The binder covers a largely helical surface of a winged helix-turn-helix transcriptional regulator from Nocardia cyriacigeorgica. Hydrophobic side chains from both ends of the target chain form much of this site, alongside a polar patch of arginine, histidine and asparagine.

Target sequence: MSRDAGGFELPLRMLAAFRAAIDEVHADLAEHGHPDLRPMHGFLFQAIARSGPQGCTAADLGRALGISKQAAGKHIDNLERLGYLRRGHDPADARRKVYTLSDRGVEMLDRSAATFDRIHARWAAALGAERMAALEADLRTLAPGELFRMDTPSWFGP

Starting 85-residue minibinder: GPPEDYAAIDELSRKAREWHDALMRQDEVSDEEKRGVDRTYERFQRKAEDVRRAIEAGDEERVRRAVKAAVPAAFPLVVRHNLYN

The predicted pose of the binder on its target:
Amino acid sequence: MSRDAGGFELPLRMLAAFRAAIDEVHADLAEHGHPDLRPMHGFLFQAIARSGPQGCTAADLGRALGISKQAAGKHIDNLERLGYLRRGHDPADARRKVYTLSDRGVEMLDRSAATFDRIHARWAAALGAERMAALEADLRTLAPGELFRMDTPSWFGP
Amino acid sequence: GPPEDYAAIDELSRKAREWHDALMRQDEVSDEEKRGVDRTYERFQRKAEDVRRAIEAGDEERVRRAVKAAVPAAFPLVVRHNLYN
Repeated sequence: MSRDAGGFELPLRMLAAFRAAIDEVHADLAEHGHPDLRPMHGFLFQAIARSGPQGCTAADLGRALGISKQAAGKHIDNLERLGYLRRGHDPADARRKVYTLSDRGVEMLDRSAATFDRIHARWAAALGAERMAALEADLRTLAPGELFRMDTPSWFGP
Repeated sequence: GPPEDYAAIDELSRKAREWHDALMRQDEVSDEEKRGVDRTYERFQRKAEDVRRAIEAGDEERVRRAVKAAVPAAFPLVVRHNLYN
């Protein structure tokens, strides 16, 4: 396996680097009032935040993340139960539920952003500022698409 | 050689099982997603068995080809595990 991984080492190293950053963010979140969050929740928070003050439906989130409406609804139910979302109604159709971030959700995003900034600074110090900037530029070149998709066609095959 | 190849595929198989089992216990993973996780795990198991058979046959080229197929078959499990856990 490790003897001849071919090109497989690169995506595994990228996943390991992702995991190292995310573990630190979630350890900090857990110590400061957010113990129940997992990496996939960050994808939902970003999509909901982008929808603005009018909010988004489960169908909107499913489209944004590349998952079914039913899967999005399950994540929404969990985050609402944990106090991270506000439920409202579409003014044009009172039967349609829309969701925005609660104050707790906004506070969580602000805290995670600060922790990501600290990680960035530490990695820049370890690599050197020029090498860190080059790494980021290369990653943008290699992965130019949407950052917060959860669908997996390119990684999981047909 | 063969002892190292057995150890490597056994370790990957153990990890893949752990990733699969954790995803199946995760309440937030939908039934549809769990069915996909099961199919992925079954595909990986077949690839891992191919590696073991190639090792038993003593065919080093066949081992190399089988490992190249088995390692990426585990990717969907580890990626999903890292998103949900």

All structures and binding effects here are computed, and confirming them would take experiments.

## Mutant 1: N82Y

Against the target, N82Y is predicted to perform better than the starting design. In binder helix 3, asparagine contacts target L15 and hydrogen-bonds to R19. Tyrosine spreads across target F18, R19, I22, D23 and P39 and hydrogen-bonds to D23, so a ring with a polar tip plausibly suits this mixed surface. This mutant becomes the running best.

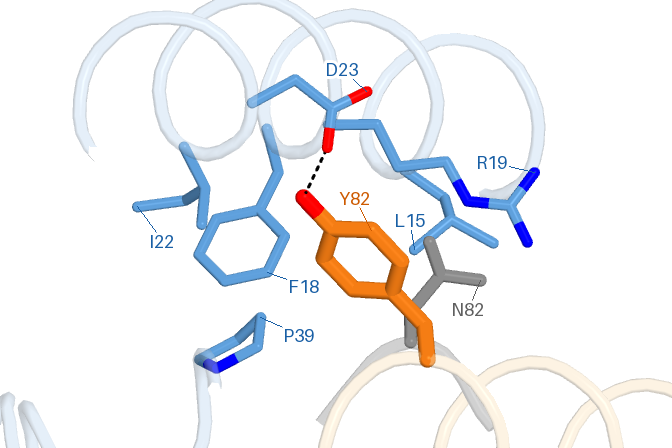
N82Y, with the old side chain gray, the new one orange, and target L15, F18, R19, I22, D23 and P39 blue. Here and below, any dashes link polar atoms that lie close in one sampled model; some don't hold up in repeat predictions, and the text doesn't count them.

## Mutant 2: Y84L

Checked computationally, Y84L looks like a large downgrade. The tyrosine ending binder helix 3 lies against target M40 and H75, with a backbone hydrogen bond to R38. With leucine, the binder cannot be reliably placed, perhaps because the site needs the ring's reach. Y84 stays.

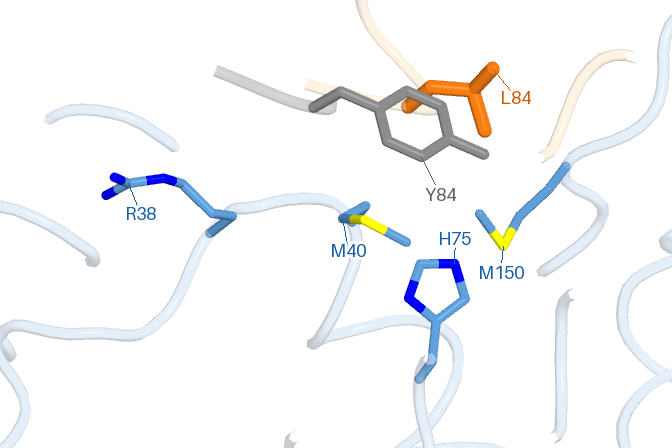
Y84L beside target R38, M40, H75 and M150.

## Mutant 3: L83A

The L83A mutant is predicted to bind far less strongly than the running best. Binder L83 nestles against target F18, M40 and F43 and shares a backbone hydrogen bond with M40. Alanine yields no dependable complex, probably because a methyl group cannot fill this hydrophobic pocket. L83 stays.

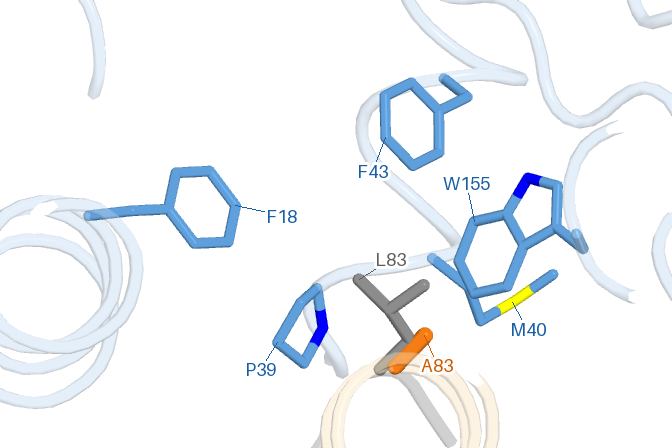
L83A among target F18, P39, M40, F43 and W155.

## Mutant 4: E28R and K68R

With E28R and K68R installed, the binder is expected to be inferior. Binder loop residue E28 forms a salt bridge with target R38 and hydrogen bonds with H41, H75 and N78, while K68 in helix 3 only grazes the target's N-terminal region. The mutant's placement is uncertain. Repulsion from target R38 could contribute, but neither change is isolated, and both are dropped.

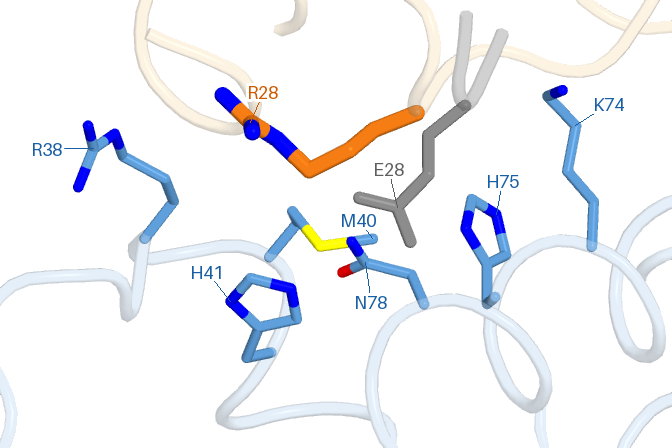
E28R near target R38, H41, H75 and N78.

## Mutant 5: E28L

E28L leaves predicted target engagement comparable to the running best. Leucine gives up the glutamate's salt bridge and hydrogen bonds and simply rests against target N78. Those polar bonds may bring little net gain once the cost of shedding water is paid. E28 stays.

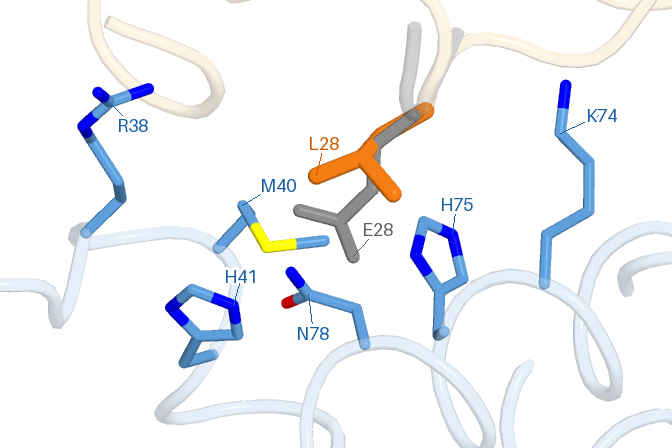
E28L near target R38, H41, H75 and N78.

## Mutant 6: K68T and Y84K

Owing to K68T and Y84K, the modelled complex weakens. Binder position 68 remains peripheral, just brushing target F8. Lysine at 84 keeps the contact with target M40 but loses H75 and the backbone bond to R38. Losing the ring is a plausible cause, consistent with Y84L, though K68T may contribute. Neither is kept.

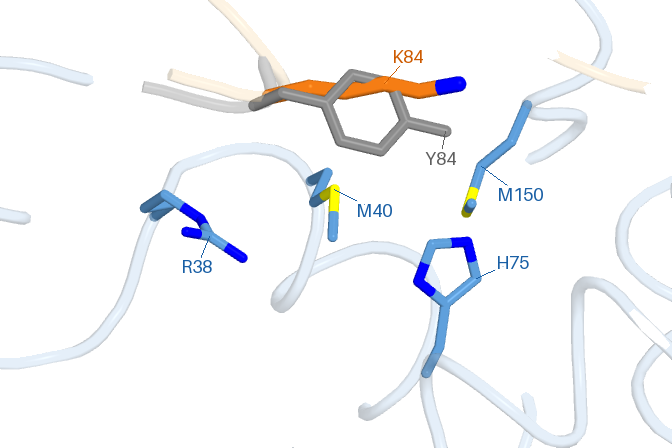
Y84K beside target R38, M40, H75 and M150.

## Mutant 7: Q26N

Q26N is predicted to perform on par with the running best. The binder's loop glutamine hydrogen-bonds to target R38, whereas the shorter asparagine finds no lasting partner. That bond appears dispensable, but the change is not adopted.

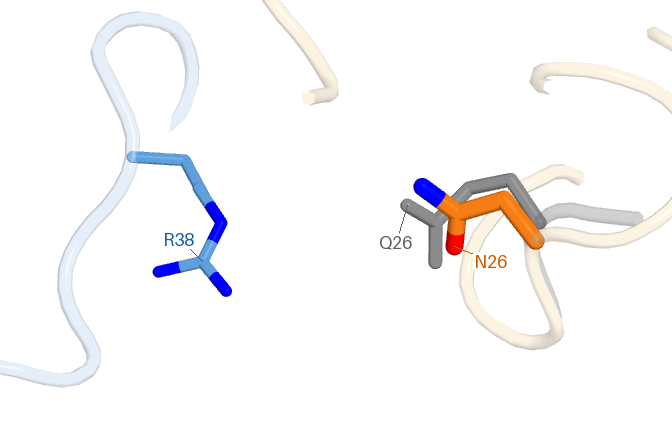
Q26N with target R38.

## Mutant 8: T40A

In the calculations, T40A looks like a wash. Neither threonine nor alanine at this position in binder helix 2 makes sustained contact with the target, which fits the result. T40 stays.

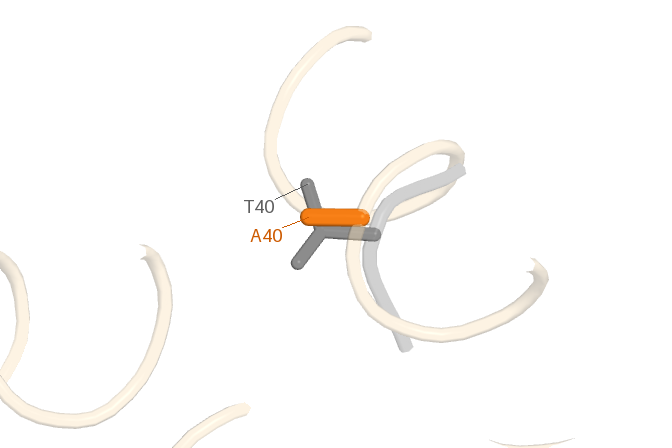
T40A, with no target residue close enough to draw.

## Mutant 9: G1Y and F75V

The mutant carrying G1Y and F75V seems, as modelled, to bind less strongly. The binder's first residue loses only a glancing contact with target R3. In helix 3, F75 covers target P11, L12, L15 and F156, while valine scarcely reaches L12. Lost hydrophobic coverage is the likelier cause, although the changes are not separated. Both are dropped.

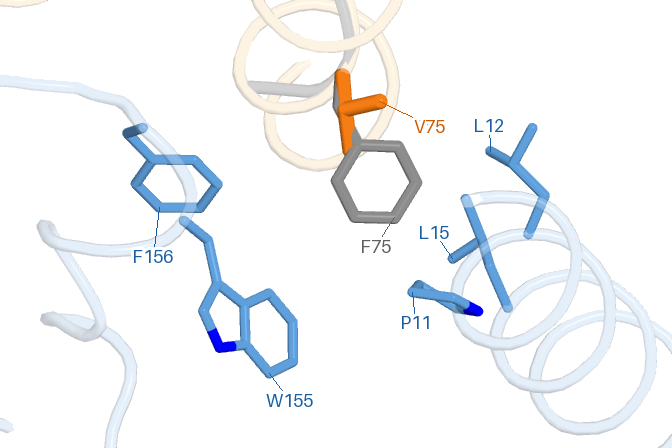
F75V facing target P11, L12, L15, W155 and F156.

## Mutant 10: V67W

With V67W installed, the binder is expected to be superior. Valine in binder helix 3 hardly reaches target F8, whereas tryptophan lies against target R3. A broad indole ring is a good partner for arginine, which may explain the gain. Elsewhere, binder V37 meets target F156, and binder P76 shifts from F156 to W155. V67W is carried forward.

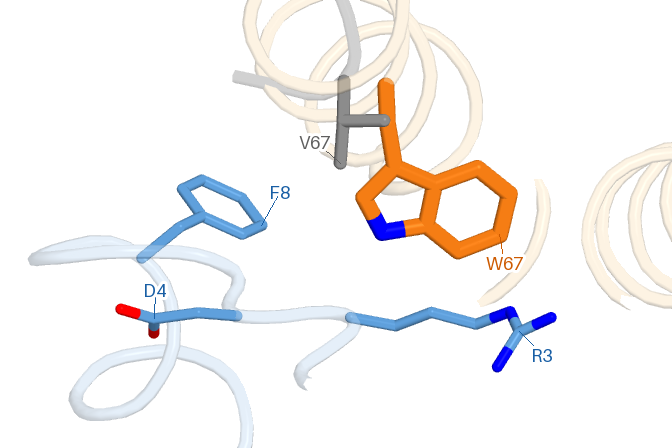
V67W near target R3, D4 and F8.

## Mutant 11: Y82T

Computed target engagement with Y82T is comparable to the running best. Threonine keeps target F18 and R19 and adds L15, but loses I22, P39 and the D23 hydrogen bond. New contacts elsewhere, including a salt bridge from binder E60 to target R3, may compensate. Y82 stays.

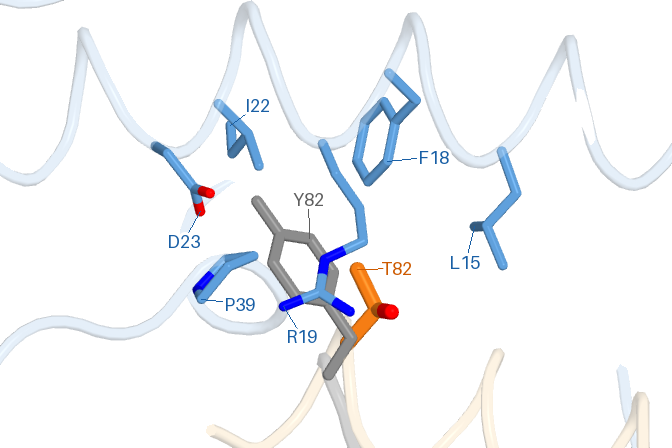
Y82T with target L15, F18, R19, I22, D23 and P39.

## Mutant 12: R64N and R80F

Owing to R64N and R80F, both in binder helix 3, the predicted complex strengthens. R64 has no stable target partner, whereas asparagine hydrogen-bonds to target R3 and removes a positive charge near it. Binder E60 and V63 also engage R3. At 80, phenylalanine trades a hydrogen bond to target T152 for nonpolar contact with it, while still touching F156. Either change could be responsible, and both are carried forward.

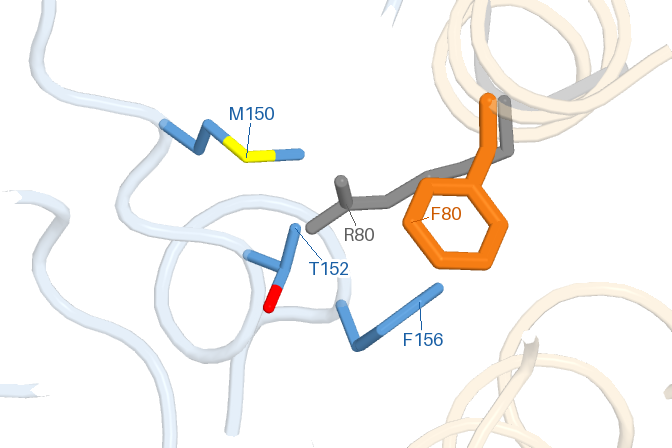
R80F beside target M150, T152 and F156.

## Mutant 13: S30W and L83V

Together, S30W and L83V are predicted to perform worse than the running best. In the binder loop, serine touches target A71 and K74, while tryptophan touches Q70 and K74. Valine at 83 preserves the backbone bond to target M40 but no longer reaches F18. An underfilled pocket would agree with L83A, though the bulky tryptophan may also matter. Neither is kept.

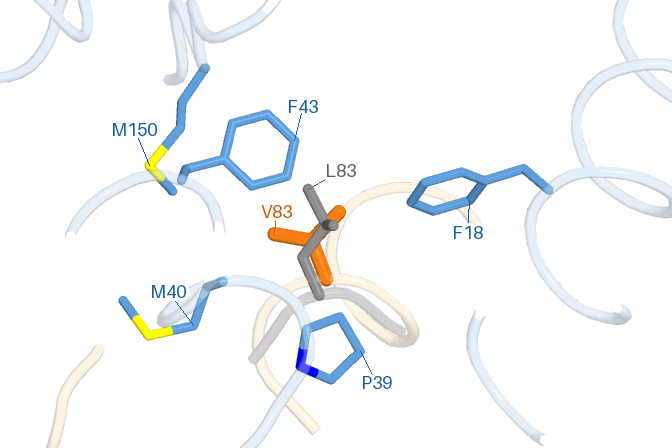
L83V among target F18, P39, M40, F43 and M150.

## Mutant 14: Y82T

Modelled again, now alongside binder N64 and F80, Y82T looks like a downgrade. Threonine again exchanges target I22, D23 and P39 for L15. This time the salt bridge from binder E60 to target R3 already exists, and binder L83 loses some contact with target M40, so there may be less to offset the missing ring. Y82 stays.

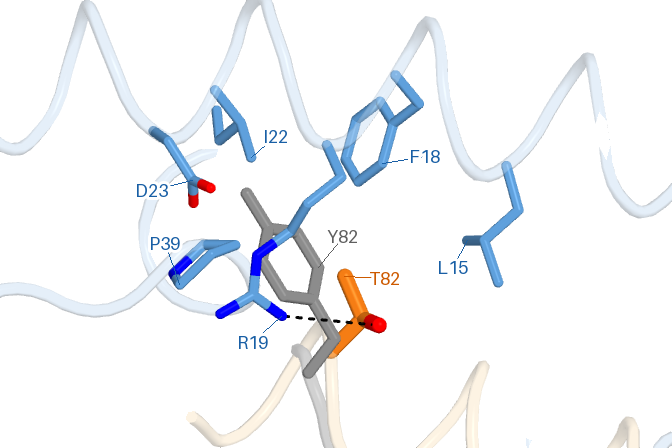
Y82T with target L15, F18, R19, I22, D23 and P39.

## Mutant 15: E28Y

The E28Y mutant is predicted to bind less strongly than the running best. Tyrosine hydrogen-bonds to target R38 and leans on N78, but lacks the salt bridge and the hydrogen bonds to H41, H75 and N78. Since leucine loses these without evident cost in an earlier background, the ring's bulk may be the problem. E28 stays.

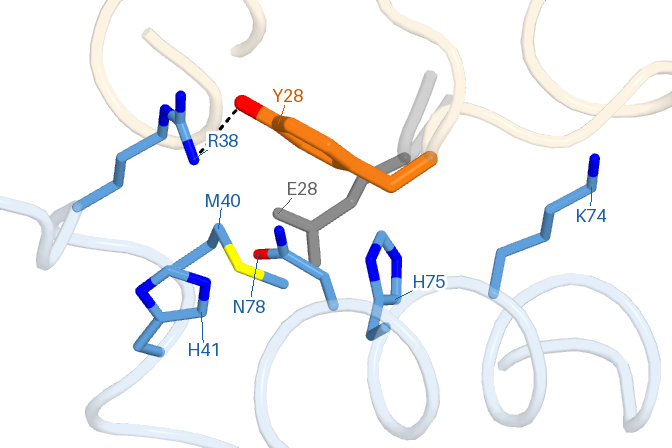
E28Y near target R38, H41, H75 and N78.

## Mutant 16: E28D and F75Y

With E28D and F75Y installed, the binder is expected to be far inferior. Aspartate retains bonds to target R38 and N78 but falls short of H41 and H75. Tyrosine at 75 hydrogen-bonds to the backbone of target F8 and keeps P11 and L12, but loses L15. The shorter acid, a hydroxyl in a hydrophobic patch, or both could be costly. Both changes are dropped.

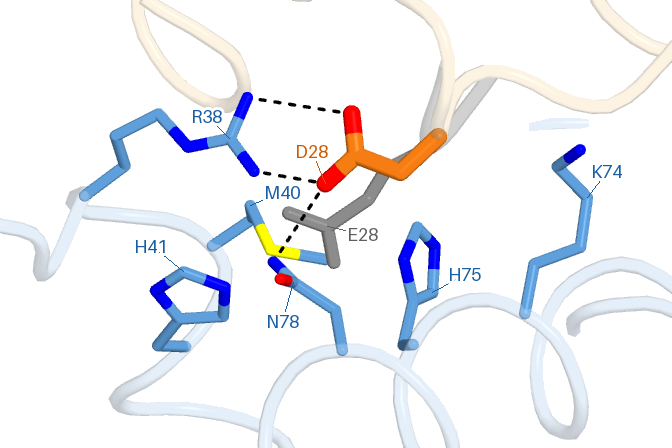
E28D near target R38, H41, H75 and N78.

## Mutant 17: N85E

N85E has little effect on predicted target engagement. The binder's terminal asparagine only skims target R38, and glutamate makes similarly faint contacts with R19, L37, R38 and P39. No salt bridge forms despite the nearby arginines, and N85 stays.

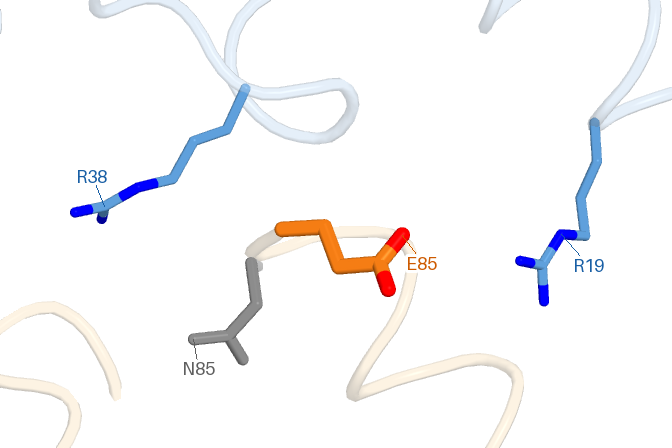
N85E near target R19 and R38.

## Mutant 18: S30V and V78N

Owing to S30V and V78N, the modelled complex strengthens. Valine in the binder loop keeps serine's contacts with target A71 and K74 and adds Q70. Binder position 78, in helix 3, only grazes target L15 and R19 with either side chain. The added nonpolar surface at 30 is a plausible explanation, but neither change is tested alone. Both are kept.

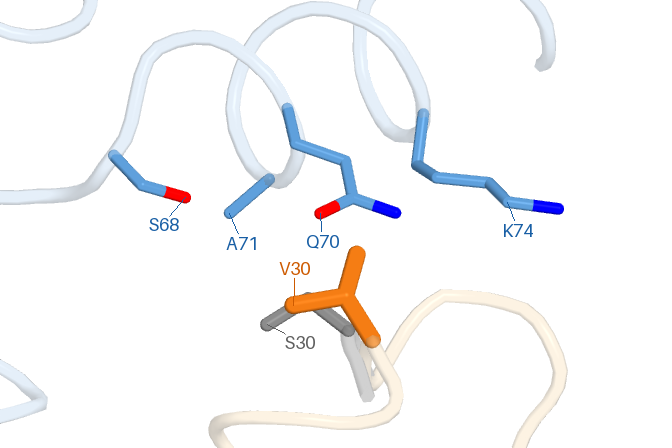
S30V beside target S68, Q70, A71 and K74.

## The overall best

The best design combines S30V, R64N, V67W, V78N, R80F and N82Y. It is predicted to bind far better than the start, with a confidently modelled interface.

Final sequence: GPPEDYAAIDELSRKAREWHDALMRQDEVVDEEKRGVDRTYERFQRKAEDVRRAIEAGDEERVNRAWKAAVPAAFPLNVFHYLYN

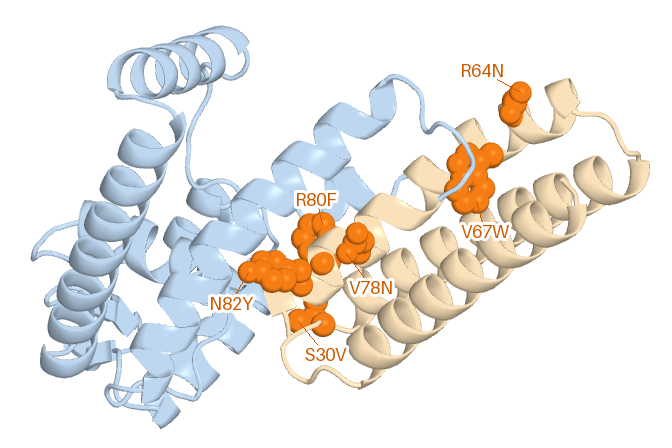
The final complex, with the target pale blue, the binder pale orange and side chains that differ from the start as orange spheres.

## What this target wants

The predictions favor a hydrophobic face on binder helix 3: F75 over target F8, P11, L12 and L15, L83 against target F18 and M40, and Y84 against target M40 and H75. They also favor tyrosine at binder 82, although threonine matches it in one background, and tryptophan at 67 beside target R3. Binder N64 with F80, and V30 with N78, are supported only as pairs.

In the binder loop, glutamate at 28 suits the polar patch around target R38, though leucine is tolerated. The changes tried at binder 26, 40 and 85 matter little. The clearest things to avoid are shrinking binder L83, removing the ring at 84 and placing tyrosine at 28. Replacing binder F75 also looks unfavorable, though that evidence comes only from paired changes.